# Shaping an antibody interface against a Rhodanobacteraceae antitoxin domain

The target is a Rhodanobacteraceae protein containing an antitoxin Xre/MbcA/ParS-like toxin-binding domain. Its site comprises helical surfaces, a loop between helices and the C-terminal tail of the sequence shown.

Target sequence: MDLADNPHVKGVVQAVEAISGDRDKAVAWLQEPIATFGGKTALELVAECRTDDLLGYIQSFESGYVG

Starting antibody Fv: VH: QVQLVQSGAEVKKPGSSVKVSCKASGYFFDESSISWVRQAPGQGLEYLGIIILMFKNTNYNEKFKGRVTITADKSTSTAYMELSSLRSEDTAVYYCARGDFIPGSWKKEDAVWGQGTMVTVSS VL: DVVMTQSPLSLPVTLGQPASISCRSSQSLLDSKGKNKLYWFQQRPGQSPRRLIYEASNRSSGVPDRFSGSGSGTDFTLKISRVEAEDVGVYYCMQNYGKLVTFGQGTKLEIK

Folding the sequences together gives this model.
Amino acid sequence: MDLADNPHVKGVVQAVEAISGDRDKAVAWLQEPIATFGGKTALELVAECRTDDLLGYIQSFESGYVG
Amino acid sequence: QVQLVQSGAEVKKPGSSVKVSCKASGYFFDESSISWVRQAPGQGLEYLGIIILMFKNTNYNEKFKGRVTITADKSTSTAYMELSSLRSEDTAVYYCARGDFIPGSWKKEDAVWGQGTMVTVSS
Amino acid sequence: DVVMTQSPLSLPVTLGQPASISCRSSQSLLDSKGKNKLYWFQQRPGQSPRRLIYEASNRSSGVPDRFSGSGSGTDFTLKISRVEAEDVGVYYCMQNYGKLVTFGQGTKLEIK
């Protein structure tokens, strides 16, 4: 299965792109280790059915521009 | 304990540049954002821009676009704001501030501000 | 750009009395999720700003319950139920709804 066609992955990409303004950077980020999640990547979290936790983490950046 | 510690005061001549540092400790720097705000003497707060480290993204106040550059060095957990072509109107205290996300819990916590860096532009 | 207008700009208050600061935005700050992207900051003399209220009405951690925020859309209020000496400083509202973060002019709270 192409992960780019996974609706959960698409939702994560859309959430990151809303912050970054760059879809290619958002897609590249999917494989970055995330220390907050013990070094797991976004793709690993989606595979573990943890997309809601991941989206909550991503959305926290939007609310904290100045603090 | 989360802290943002800024570099010391600067006295600069018009036309030069200044680069203010903001060293973070006590959290996962790479998973944060750092914004920059300034305050001229006796005046209010003015937003300069932000770097979102997780996604390698920067956004600037259009007023300063072309003169302000915000960067970061992950190896030293330090953000930088550089303002070029300085004028006397740029005399201000410059603050860095971290956004209000919480690594590991995604709960909101208090924003953290640096102590401020006075930049004086005079001939 | 979203213009933030505070009133009053100067607020002398007797210790123990209430204080109220108004903030009006040039456009609605209510987002599609029902959150007002309006924030209140306090700056004590000689210190960095600190956030008091996020999303119009939520107190930040460590902020005394005598501080409260209210309002929606374009009209917002910060209230201090009983002013204490430590409350002296400048209060700013800030919006994070538009493309550019903007602040109100500030309200200087003084003990008279």
């Amino acid at each position: 299965m192409d992960l780019a066609d996974n609706p959960h992955v698409k939702g994560v990409v859309q959430a990151v792109e809303a912050i970054s303004g760059d879809r290619d950077k958002a897609v590249a980020w999917l494989q970055e280790p995330i220390a907050t999640f013990g070094g797991k990547t976004a793709l690993e979290l989606v595979a573990e059915c943890r997309t809601d936790d991941l989206l909550g983490y991503i959305q926290s950046f939007e609310s904290g521009y100045v603090g | 304990q989360v802290q943002l510690v800024q570099s010391g005061a600067e006295v600069k001549k018009p036309g030069s540049s200044v680069k203010v540092s903001c060293k973070a400790s006590g959290y996962f720097f790479d998973e944060s954002s750092i914004s920059w705000v300034r305050q001229a003497p006796g005046q209010g707060l003015e937003y300069l821009g932000i770097i979102i480290l997780m996604f390698k993204n920067t956004n600037y106040n259009e007023k300063f676009k072309g003169r302000v550059t915000i960067t970061a060095d992950k190896s030293t957990s330090t953000a930088y704001m550089e303002l070029s072509s300085l004028r006397s109107e740029d005399t201000a205290v410059y603050y860095c501030a971290r956004g209000d996300f919480i690594p590991g819990s995604w709960k909101k916590e208090d924003a953290v501000w640096g102590q401020g860096t006075m930049v004086t532009v005079s001939s | 750009d979203v213009v933030m207008t505070q009133s009053p700009l100067s607020l002398p208050v007797t210790l123990g009395q209430p204080a109220s600061i108004s903030c009006r935005s040039s456009q609605s700050l209510l987002d599609s999720k029902g959150k007002n992207k309006l924030y209140w900051f306090q700056q004590r003399p000689g210190q960095s700003p600190r956030r008091l209220i996020y999303e119009a009405s939520n107190r930040s951690s460590g902020v005394p319950d005598r501080f409260s925020g209210s309002g929606s859309g374009t009209d917002f209020t910060l209230k201090i139920s009983r002013v204490e000496a430590e409350d002296v400083g400048v209060y700013y509202c800030m919006q994070n709804y538009g493309k550019l973060v903007t602040f109100g002019q500030g309200t200087k709270l003084e003990i008279k």

All structures and changes in binding described here are predictions, not measurements. Numbering runs sequentially along each chain rather than by an antibody scheme. Binder residues are labelled heavy or light, and unlabelled residues belong to the target. Each round alters the incumbent, the best design so far.

## Round 1

With D to E at heavy position 100 and Y to T at light position 39, predicted binding holds steady. Heavy D100 only grazes G67, and neither its replacement nor either residue at light 39 engages the target consistently. Little seems to be at stake, and the starting design remains the incumbent.

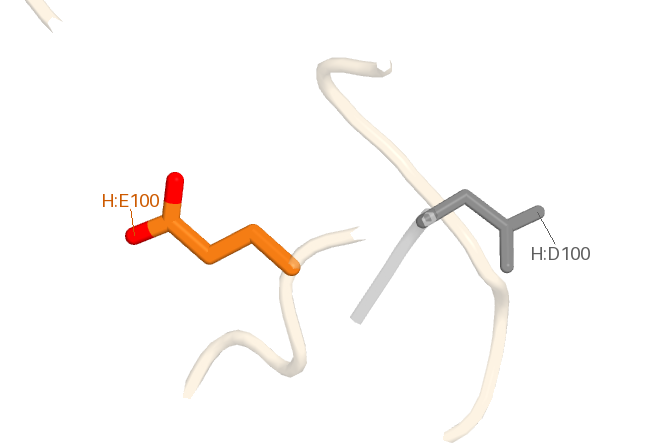
D to E at heavy 100, with the old binder overlaid on the new pose, the old side chain gray and the new orange; target residues, blue in other close-ups, are too distant to appear. In every panel, a dashed line is a polar contact in that particular model; the text follows the consensus of the predictions, so the two can differ.

## Round 2

In the variant with F to N at heavy position 28, E to H at heavy 31 and F to I at heavy 101, modelled binding is weaker than in the incumbent. Heavy E31 originally hydrogen-bonds to T36, Y57 and the loop backbone, while heavy F101 rests against S60 and F61. Disturbing either could be costly, but the variant cannot be placed reliably, so its contacts offer no explanation. The swaps are dropped.

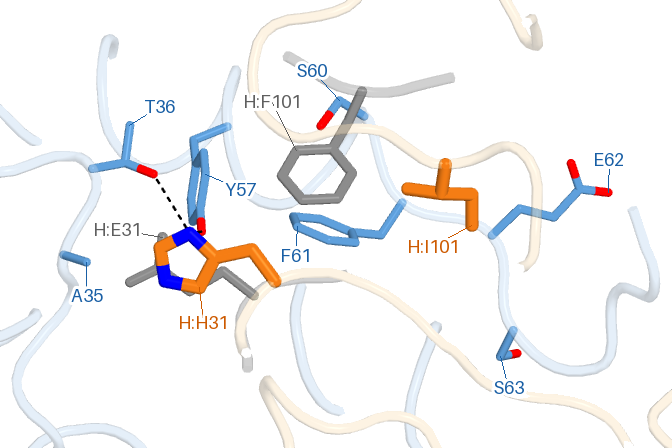
E to H at heavy 31 and F to I at heavy 101, with target A35, T36, Y57, S60 and F61.

## Round 3

F to I at heavy position 28, F to Y at heavy 101 and K to I at heavy 108: essentially no change in predicted binding. Heavy I28 reaches A35, heavy Y101 keeps S60 while exchanging F61 for Y57, and heavy I108 brushes Y65. Elsewhere, heavy I50 leaves Y65. Gains and losses may cancel, and the incumbent stays.

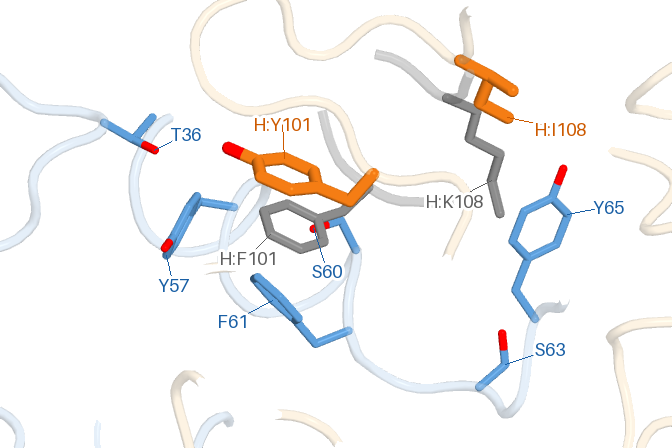
F to Y at heavy 101 and K to I at heavy 108, with target Y57, S60, F61 and Y65.

## Round 4

If D to L at heavy position 100, W to G at heavy 106 and N to D at light 96 go ahead, the incumbent is expected to be roughly matched. Glycine gives up the tryptophan's packing against F37, D53 and Y57. Light D96 keeps Y65 and adds a hydrogen bond to S63, which may compensate alongside new packing elsewhere. Nothing is carried forward.

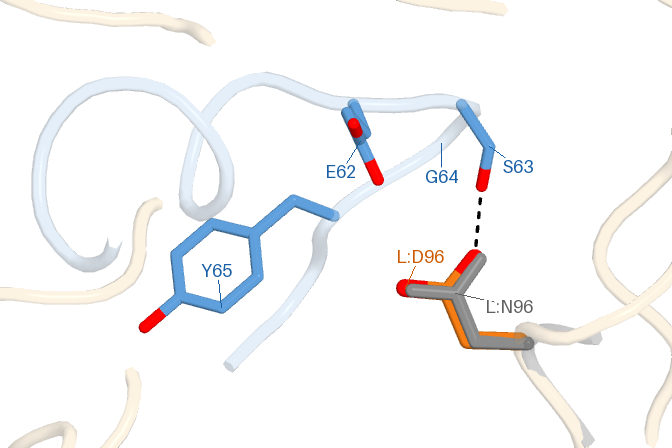
N to D at light 96, the old binder overlaid on the new pose, with target E62 through Y65.

## Round 5

Taken as a whole, the variant with N to Y at heavy position 57, P to H at heavy 103 and Y to S at light 39 is predicted to bind more tightly than the incumbent. The larger heavy Y57 retains S20 and extends to S63. Heavy H103 settles against G56, whereas the proline only skims T36, and light 39 stays out of contact. Broader surface coverage plausibly explains the gain, and all three swaps are kept.

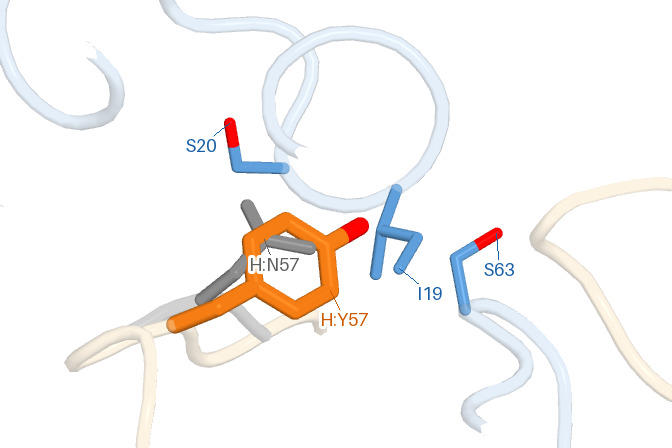
N to Y at heavy 57, with target I19, S20 and S63.

## Round 6

With F to L at heavy position 55, K to L at light 37 and N to H at light 96, computed binding weakens. Heavy F55 spans a hydrophobic patch of V16, I19, W29, I58 and F61, but the smaller leucine misses I58 and F61. Light L37 cannot form the lysine's salt bridge to E62, and light H96 loses a hydrogen bond to the G64 backbone. Any of these losses could contribute, and the incumbent stands.

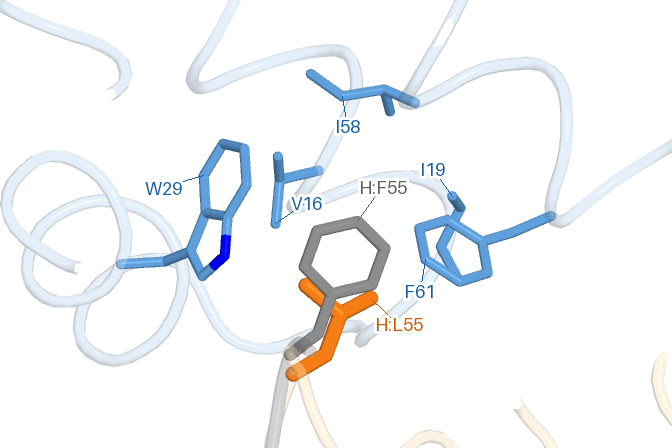
F to L at heavy 55, with target V16, I19, W29, I58 and F61.

## Round 7

In the variant with G to K at heavy position 99 and D to T at heavy 100, predicted binding is stronger than in the incumbent. The glycine scarcely meets the tail, whereas the long lysine lies against Y65 and hydrogen-bonds to the S60 backbone. Its amine suits the carbonyl oxygens exposed near a helix end. This may outweigh the loss of the backbone hydrogen bond from heavy 100 to Y65. Both swaps are adopted.

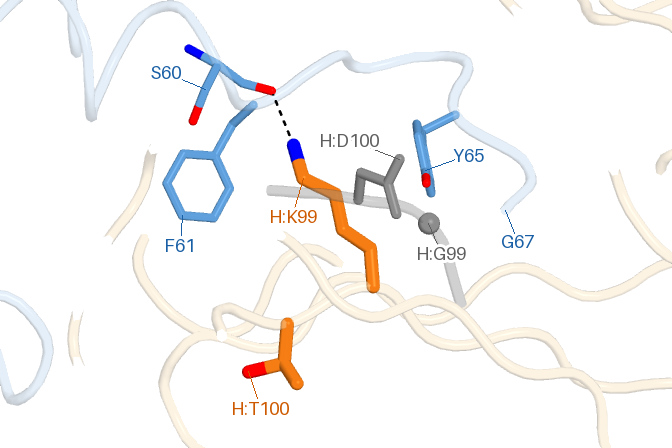
G to K at heavy 99 and D to T at heavy 100, with target S60, F61, Y65 and G67.

## Round 8

F to I at heavy position 28, M to P at heavy 54 and N to D at light 96: no appreciable change in modelled binding. Heavy I28 preserves contact with A35, while heavy P54 keeps F61 but loses W29. Light D96 gives up a hydrogen bond to E62 and gains one to the Y65 backbone. The exchanges appear balanced, and the incumbent is retained.

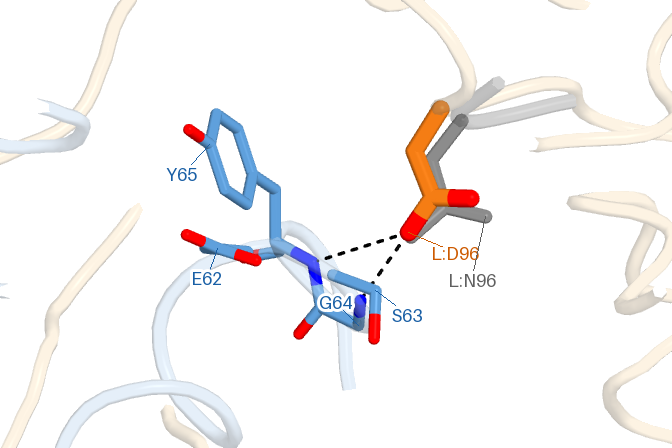
N to D at light 96, with target E62, S63, G64 and Y65.

## Round 9

If I to L at heavy position 50, I to V at heavy 52 and K to V at light 37 go ahead, the incumbent is predicted to remain the better binder. Heavy V52 still meets F61, but heavy L50 loses Y65 and light V37 forfeits the E62 salt bridge. The pose shifts, and heavy S35 no longer bonds to the Y65 backbone. Altered packing, lost charge pairing or both may be responsible. The swaps are discarded.

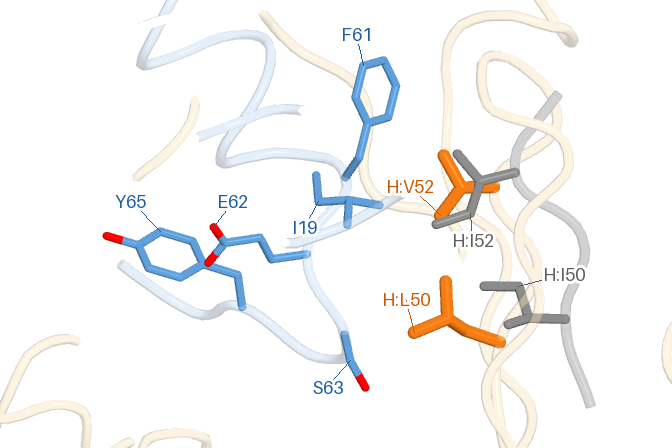
I to V at heavy 52 and I to L at heavy 50, with target I19, F61, S63 and Y65.

## Round 10

Taken together, E to D at heavy position 31, N to D at light 96 and L to Q at light 100 are expected to tighten binding. The shorter heavy D31 sheds loop packing but keeps hydrogen bonds to T36 and Y57. Light D96 bonds to the backbone of Y65 as well as G64, while light Q100 makes no lasting contact. Heavy K99 gains a bond to the S63 backbone, although light K37 loses its salt bridge.

Aspartate suits backbone amide groups, yet light D96 also appears in two neutral rounds and cannot take sole credit. This variant becomes the incumbent.

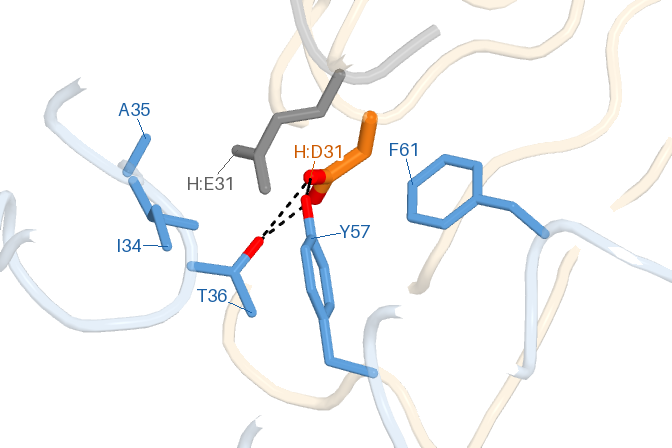
E to D at heavy 31, with target I34, A35, T36 and Y57.

## Round 11

With M to P at heavy position 54, Y to A at heavy 57 and W to G at heavy 106, predicted binding weakens. Heavy P54 stops packing against W29 and Y57, heavy A57 hardly reaches S20, and heavy G106 leaves the interface. Heavy F101 also loses its packing. Because the proline and glycine each occur in a neutral round, the penalty may be cumulative or may stem from the alanine. The incumbent stays.

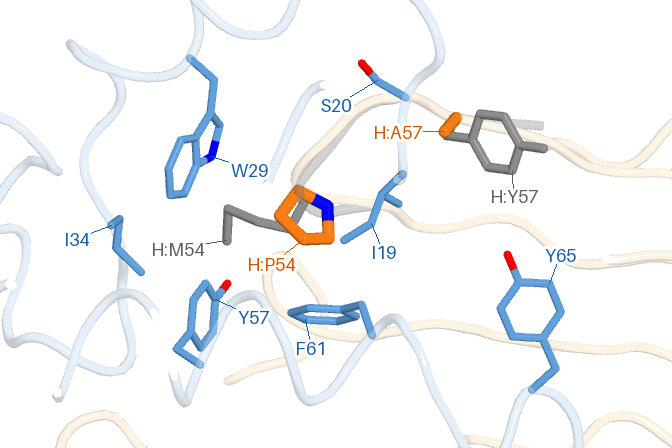
M to P at heavy 54 and Y to A at heavy 57, with target I19, S20, W29, Y57 and F61.

## Round 12

In the variant with F to V at heavy position 101, W to Y at heavy 106 and E to D at light 55, computed binding is far weaker than in the incumbent. Heavy V101 keeps Y57 but loses S60 and F61. Heavy Y106 merely brushes S60, reproducing neither the tryptophan's broad packing nor its hydrogen bond to D53. Light D55 loses the bond to S63. Each replacement is smaller, suggesting that similar chemistry cannot make up for lost reach, and none is kept.

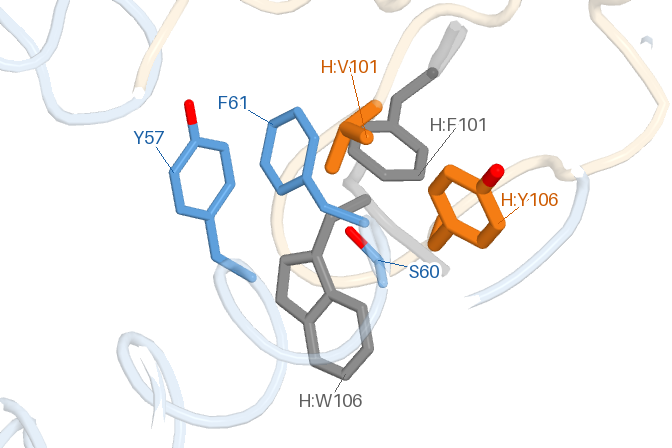
W to Y at heavy 106 and F to V at heavy 101, the old binder overlaid on the new pose, with target Y57, S60 and F61.

## Round 13

I to M at heavy position 50, W to K at heavy 106 and M to L at light 94: a much worse predicted binder. Heavy M50 and light L94 preserve packing against Y65 and V66 respectively, but heavy K106 finds no stable partner. Heavy M54 and heavy K99 also lose hydrogen bonds. Lysine is probably a poor substitute for the flat indole, although round 4 shows that removing this tryptophan need not always be so costly. The incumbent is unchanged.

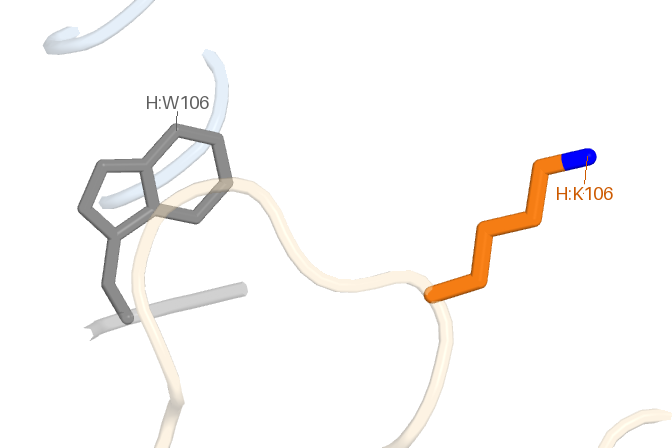
W to K at heavy 106, the old binder overlaid on the new pose, with no target residue near enough to draw.

## Round 14

If F to V at heavy position 28 and D to I at light 96 go ahead, the incumbent is expected to be by far the better binder. Heavy V28 retains A35 but loses T36. The isoleucine side chain cannot hydrogen-bond to the G64 and Y65 backbone, and heavy S35 loses its own bond to the tail. Unsatisfied backbone groups are a plausible cause, though the valine may contribute. Both swaps are rejected.

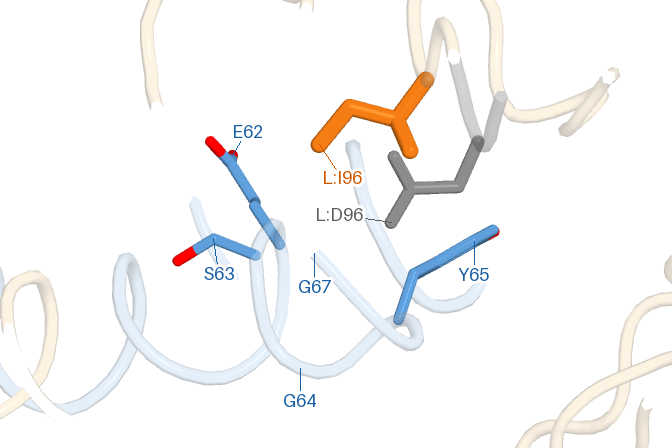
D to I at light 96, with target E62 through Y65 and G67.

## Round 15

Taken as a set, F to Y at heavy position 28, K to R at light 37 and D to W at light 96 are predicted to loosen binding. Heavy Y28 loses T36, and light R37 lacks the lysine's hydrogen bond to the E62 backbone. Light W96 lies across E62, S63 and G64, but this packing may not repay the loss of the aspartate's hydrogen bonds. The incumbent holds.

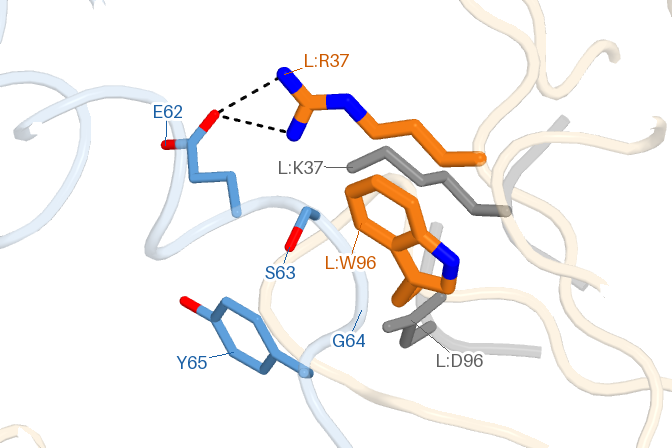
D to W at light 96 and K to R at light 37, with target E62 through Y65.

## The resulting design

The best design is that of round 10, predicted to bind far better than the start. It combines the swaps of rounds 5, 7 and 10, giving heavy-chain D31, Y57, K99, T100 and H103, and light-chain S39, D96 and Q100.

Final sequence: VH: QVQLVQSGAEVKKPGSSVKVSCKASGYFFDDSSISWVRQAPGQGLEYLGIIILMFKYTNYNEKFKGRVTITADKSTSTAYMELSSLRSEDTAVYYCARKTFIHGSWKKEDAVWGQGTMVTVSS VL: DVVMTQSPLSLPVTLGQPASISCRSSQSLLDSKGKNKLSWFQQRPGQSPRRLIYEASNRSSGVPDRFSGSGSGTDFTLKISRVEAEDVGVYYCMQDYGKQVTFGQGTKLEIK

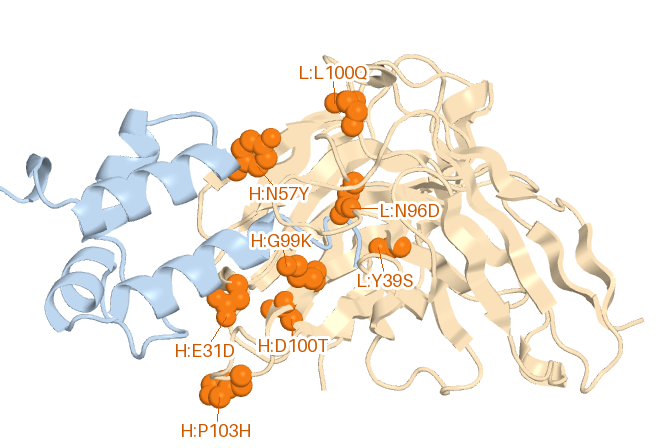
The final complex, with the target pale blue, the binder pale orange and side chains that differ from the start as orange spheres.

## What the target wants from a binder

On the helical surfaces, the predictions favor large side chains, mostly aromatic: heavy F55 on the hydrophobic patch around W29, heavy F101 against Y57, S60 and F61, heavy W106 against F37 and D53, and heavy Y57 beside S20. At the loop, they favor heavy F28 for packing and heavy D31 for hydrogen bonding.

Toward the tail, they favor polar partners for exposed backbone, notably a long donor at heavy K99 and a compact acceptor at light D96, supported by heavy S35. Light K33 and light K37 engage E62, and light E55 reaches S63. Nonpolar side chains, including heavy I50, heavy W113 and light M94, surround Y65 and V66.

The predictions disfavor shrinking several contact residues at once, replacing light K37, or placing a bulky hydrophobic residue at light 96. Since every round combines swaps, these preferences are inferences from combinations, not effects established for single residues.